# Fitting a minibinder to a Treponema cobalt transporter ATPase

A lone tryptophan sits on a helix at our binding site, which also offers an open β-strand edge and a loop with two consecutive prolines. The target is the ATP-binding protein of a cobalt ABC transporter from Treponema.

Here is the target: MSADVAADTAVESCAGPLLELVNVSKSFERDCEVLHSVSFRVFPGDCVVLAGANGSGKTVLMNILAGLEPPSSGRVYMARGTTVGLAFQNADTQILGETVFEDCAFGPLQWGYSRAEIDARTNSALAAVSLLDRRDHYARALSGGEKRRLTVAGVLALDAKVVILDEPFANLDYPSVRQVVQLIISLKHAGKTLVIIAHEVEKILAAATRLCILSKGVISYDGTPQDALDSKIFSCYGLRDPLHCPRTLSDLLWT

And here is our 65-residue starting binder: HSEKREWQVSENVKATLQGNRIVFEFSGDDNESFRDILKEVYDEFGVREAEYDADKRTLDIELKQ

The structures and binding effects, however plausible, are computed and have not been measured.

At the outset, the binder's fourth strand pairs with the target through backbone hydrogen bonds, from R48, A50 and Y52 to target R80, M78 and V76. Its first helix reaches from target L68 and P70 to that tryptophan, W111. We compare each step with the parent, the best design so far.

## Step 1: D53P

D53P is predicted to destabilize the complex. In the parent, this fourth-strand aspartate rests against target R75, but the proline variant cannot be placed reliably. Proline lacks an amide hydrogen and restricts the backbone, so it may distort the pairing strand. We keep the starting design.

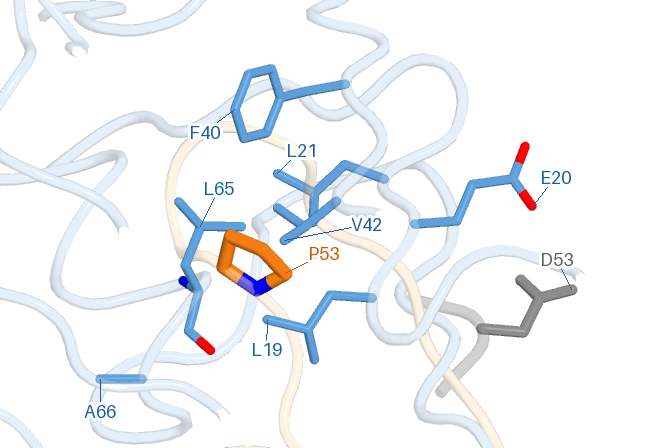
D53P, overlaid on the parent's pose, with the old side chain gray, the new one orange, and target residues including L21, F40 and L65 blue. Throughout, dashed lines are the polar contacts of just the one model drawn; the text follows the consensus of the predictions, so the two can differ.

## Step 2: E49R

With E49R, the prediction is essentially unchanged. On the fourth strand, glutamate both touches and hydrogen-bonds to target Y77. Arginine keeps only the packing, while binder L38 gains contact with target G67. That hydrogen bond seems dispensable here, but with no gain, E49 stays.

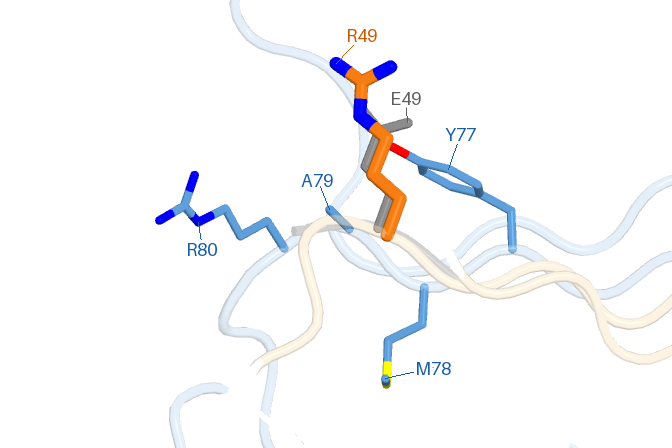
E49R beside target Y77, M78, A79 and R80.

## Step 3: D43K/K64E

The pair D43K/K64E is strongly favored by the calculation. On the helix, K43 lies against target W111, as the aspartate does in the parent. Near the C terminus, loop residue 64 goes from having no lasting partner to a salt bridge with target R80.

The helix contacts also shift: binder F34 trades target P70 for M78, and binder R35 trades target L68 for G67. The new charge pair is an appealing explanation, though this step cannot separate the mutations. We carry both forward.

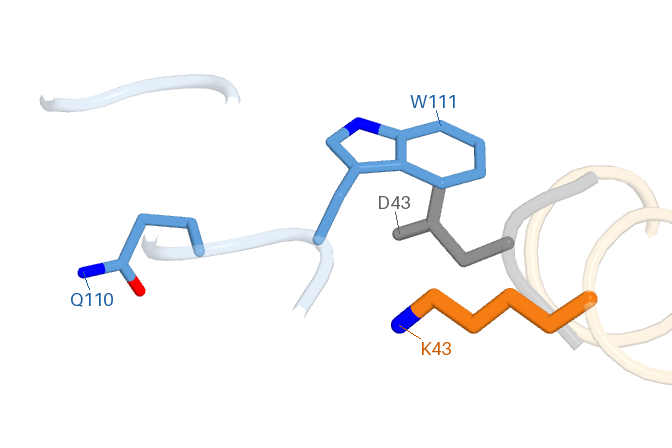
D43K with target Q110 and W111.

## Step 4: E64Q

The predicted effect of E64Q is strongly negative. Glutamine has about the same size as glutamate but no charge, and the link to target R80 disappears. Binder F34 also returns from target M78 to P70. Since only one residue changes, we can infer that the negative charge at 64 matters, and E64 remains.

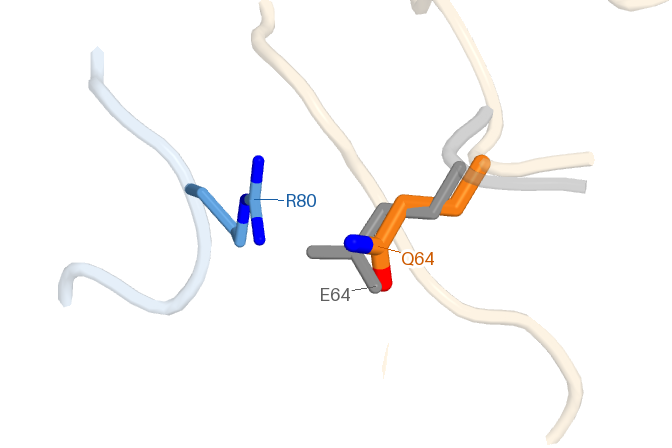
E64Q and target R80.

## Step 5: V47Y

V47Y is neutral in the calculation. In the loop before the fourth strand, valine only grazes target R80 and G81. Tyrosine leans on target G81 and T83 and makes a backbone hydrogen bond with G81. Elsewhere contacts come and go, with binder F34 again leaving target M78, so the changes may cancel. The parent stands.

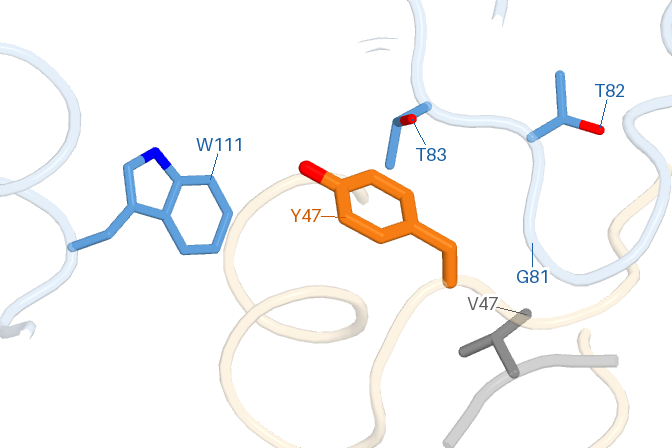
V47Y near target G81, T82, T83 and W111, with the parent overlaid on the new pose.

## Step 6: Y42E/A54G

Together, Y42E/A54G are predicted to stabilize the complex. On the helix, Y42 contacts target G81 through T83 and hydrogen-bonds to the T82 backbone; glutamate meets target W111 instead. In the loop after the fourth strand, glycine gives up alanine's packing with target P71 and S73 but retains the backbone bond to G74.

Meanwhile, binder N31 gains a hydrogen bond to target K26 and contact with F28, and binder S33 reaches target L68. Perhaps the smaller side chains let the binder settle differently, though we cannot credit either alone. This becomes the parent.

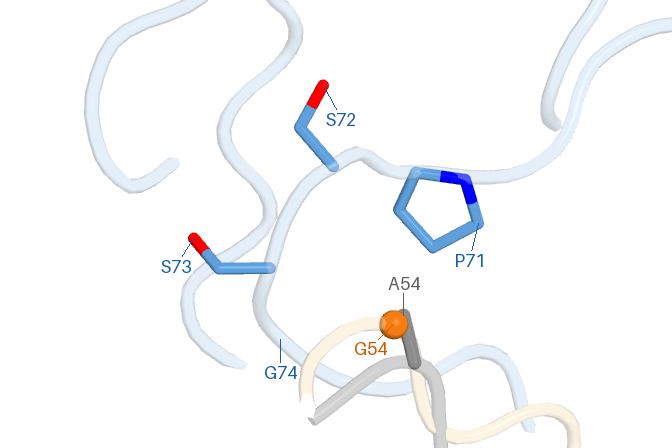
A54G alongside target P71, S72, S73 and G74.

## Step 7: A50V

The calculation strongly disfavors A50V. Within the pairing strand, both alanine and valine touch target M78 and hydrogen-bond to its backbone, so the local contacts do not explain the result. Farther away, binder N31 loses target K26 and F28. The branched valine may need more room and nudge the binder out of position. We keep alanine.

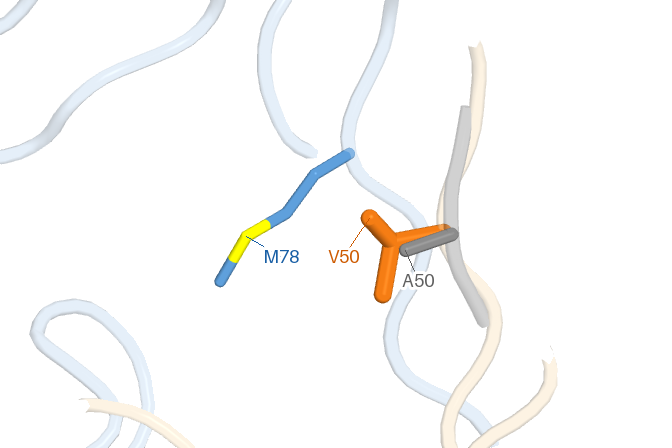
A50V next to target M78.

## Step 8: D30I/Y52V

For D30I/Y52V, the predicted effect is negative. Loop residue D30 only brushes target K26 and P70, whereas isoleucine packs against P70. On the strand, valine retains tyrosine's backbone bond to target V76 and contact with P71, but not P70.

Aromatic rings sit well against prolines, so losing the ring is a plausible cost, although D30I could contribute. Binder N31 and S33 also lose hydrogen bonds to the target. Neither mutation is kept.

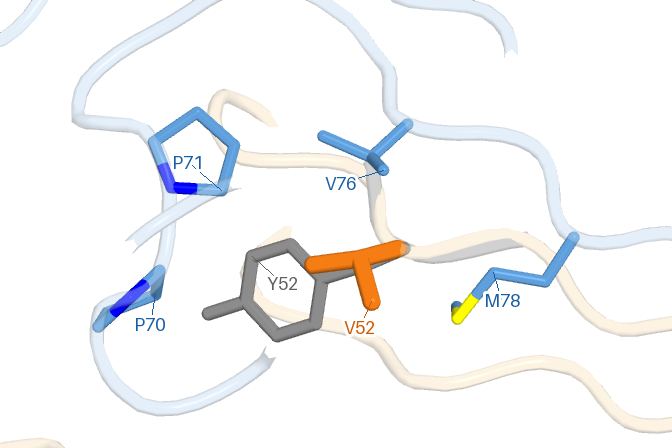
Y52V among target P70, P71, V76 and M78.

## Step 9: Y52S/D53Y

Y52S/D53Y is predicted to destabilize the complex substantially. Serine preserves the backbone bond to target V76 but reaches neither proline. Next door, Y53 touches target R75, as aspartate does. Binder E51 gains target Y77, while the N31 contacts and the packing of S33 are lost. Again we suspect the missing ring at 52, with the same caution about paired mutations. The parent is unchanged.

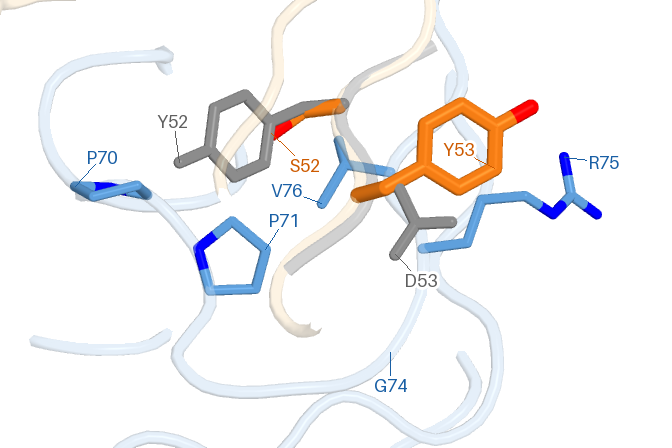
Y52S/D53Y with target P70, P71, R75 and V76.

## Step 10: E42I/A50G

E42I/A50G is heavily disfavored by the calculation. The parent's E42 touches target W111 and its A50 touches target M78, but the variant gives no trustworthy arrangement to compare. Glycine may loosen the strand while removing a useful methyl group, or isoleucine may fit poorly on the helix. We set both aside.

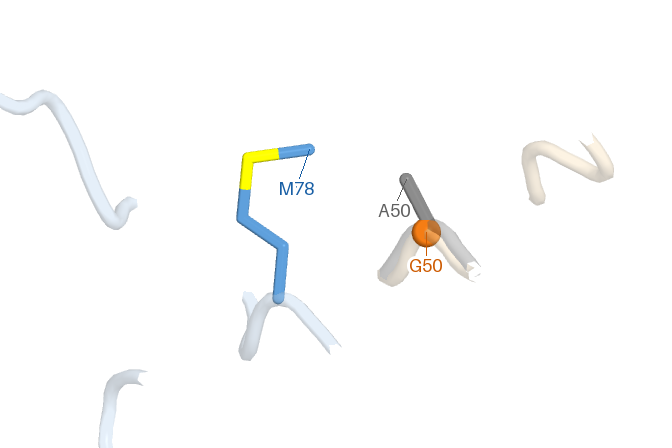
A50G and target M78.

## Step 11: R48Q/D55T

R48Q/D55T leaves predicted stability about where it is. At the start of the fourth strand, glutamine keeps the backbone bond and packing with target R80 while removing a nearby like charge. In the loop, threonine loses aspartate's packing with target S73 and its hydrogen bond to the G74 backbone. A gain may offset a loss, or both may matter little. Neither is adopted.

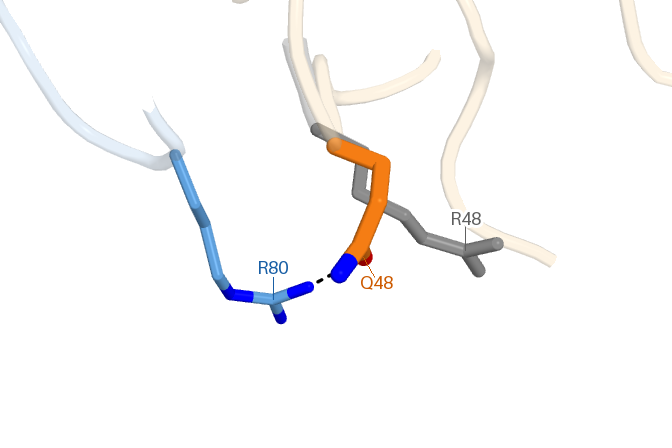
R48Q beside target R80.

## Step 12: K43F/E64Q

The calculation disfavors K43F/E64Q. On the helix, phenylalanine keeps contact with target W111 and adds Y113, but cannot make lysine's hydrogen bond to the target Q110 backbone. Binder E40 replaces E42 against W111. Glutamine again removes the salt bridge to target R80, the likely cost given step 4. We cannot judge K43F separately, and we stay with the parent.

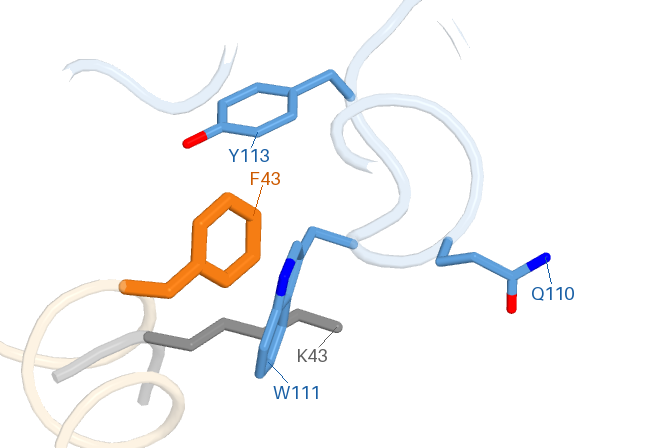
K43F with target Q110, W111 and Y113.

## Step 13: E49D/A50V

E49D/A50V has a large negative predicted effect. Aspartate keeps both interactions with target Y77 and adds a hydrogen bond to the R80 backbone, while valine maintains the contacts with target M78. Yet away from these strand positions, binder N31 trades target F28 for P70, and binder K43 loses its bond to target Q110. The result echoes step 7, making valine the likelier cause. Both are dropped.

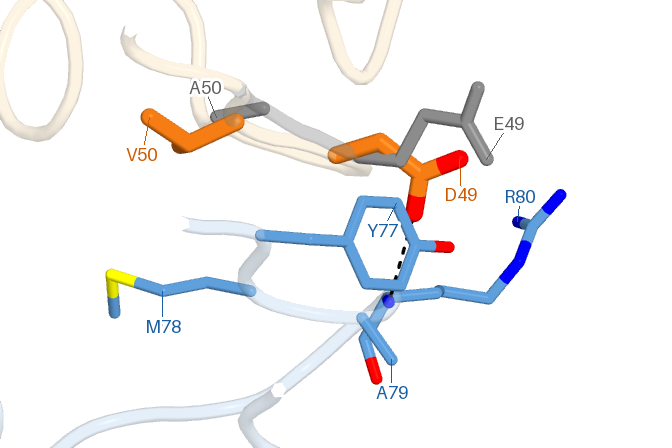
E49D/A50V along target Y77, M78, A79 and R80.

## Step 14: E42I/E49Y

With E42I/E49Y, the complex is predicted to be greatly destabilized. Helix residue 42 switches from target W111 to M78. On the strand, tyrosine touches target Y77 without glutamate's hydrogen bond. Target R75 gains a salt bridge with binder D53, but also a positive neighbor in binder K56, and binder N31 and S33 lose hydrogen bonds.

Because position 49 tolerates arginine in step 2, suspicion leans toward I42, though it is not tested alone. We retain both glutamates.

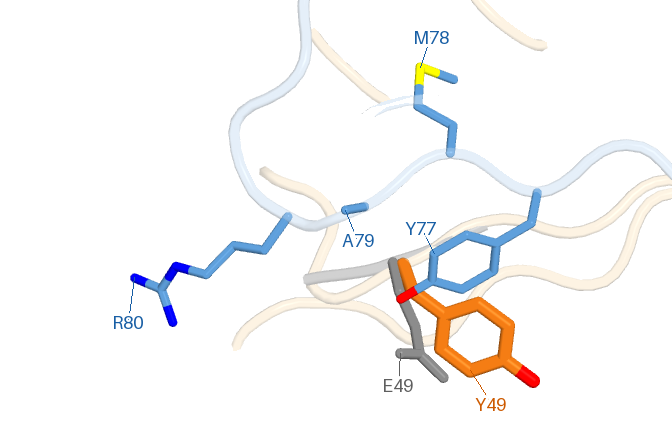
E49Y near target Y77, M78, A79 and R80.

## Step 15: K39L

The predicted effect of K39L is positive. This helix lysine scarcely reaches target W111, whereas leucine nestles against both W111 and T83. A nonpolar side chain plausibly suits the indole ring and threonine methyl better than a charged one. Nearby, binder K43 moves its hydrogen bond from the backbone of target Q110 to that of W111, and binder E42 lets go of W111. Leucine joins the parent.

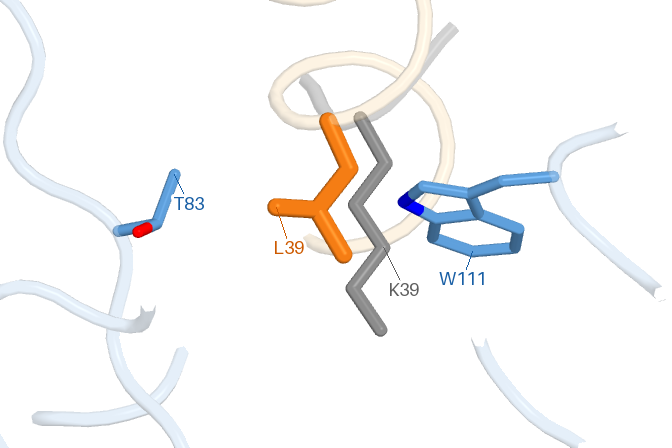
K39L with target T83 and W111.

## Step 16: A50L/Y52Q

A50L/Y52Q is sharply disfavored by the calculation. In the parent, A50 sits against target M78 and Y52 against target P70 and P71. The variant has no dependable placement, so we cannot trace its contacts. Extra bulk at 50 and a missing ring at 52 both resemble earlier unfavorable strand changes. We keep neither.

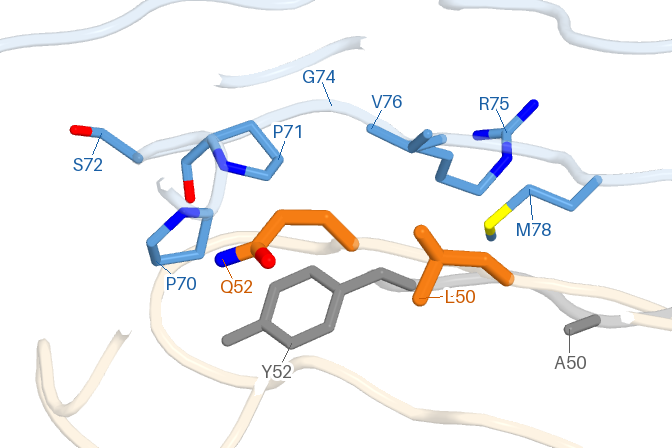
A50L/Y52Q overlaid on the parent's pose, with target residues including P70, P71, V76 and M78.

## The resulting design: K39L/Y42E/D43K/A54G/K64E

The best design of the series comes from step 15. The calculation strongly favors it over the start and models its interface with confidence.

Its sequence is: HSEKREWQVSENVKATLQGNRIVFEFSGDDNESFRDILLEVEKEFGVREAEYDGDKRTLDIELEQ

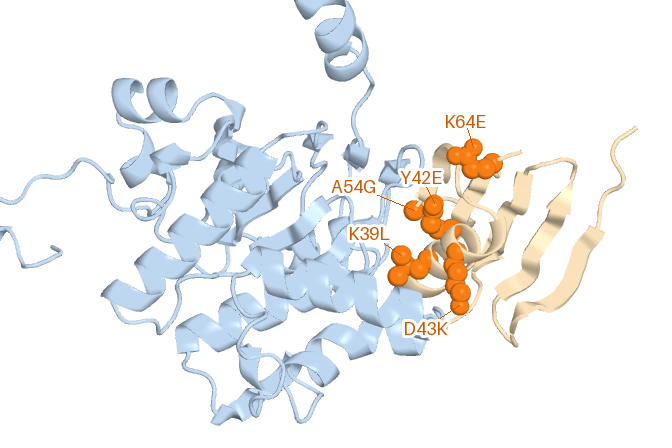
The whole final complex, with the target pale blue, the binder pale orange, and side chains that differ from the start as orange spheres.

So what does this target want? The predictions favor a binder strand paired along target G74 to R80, with a small alanine at 50 against target M78 and a tyrosine at 52 across target P70 and P71. They also favor a negative charge at 64 for target R80 and a nonpolar leucine at 39 against target T83 and W111. Binder E42, K43 and G54 belong to the favored design, though each arrives with a partner mutation.

Binder positions 47, 48, 49 and 55 tolerate some variation. The predictions argue against proline at 53, extra bulk at 50 and neutralizing 64. On the less direct evidence of paired mutations, they also discourage glycine at 50, isoleucine at 42 and giving up the aromatic ring at 52.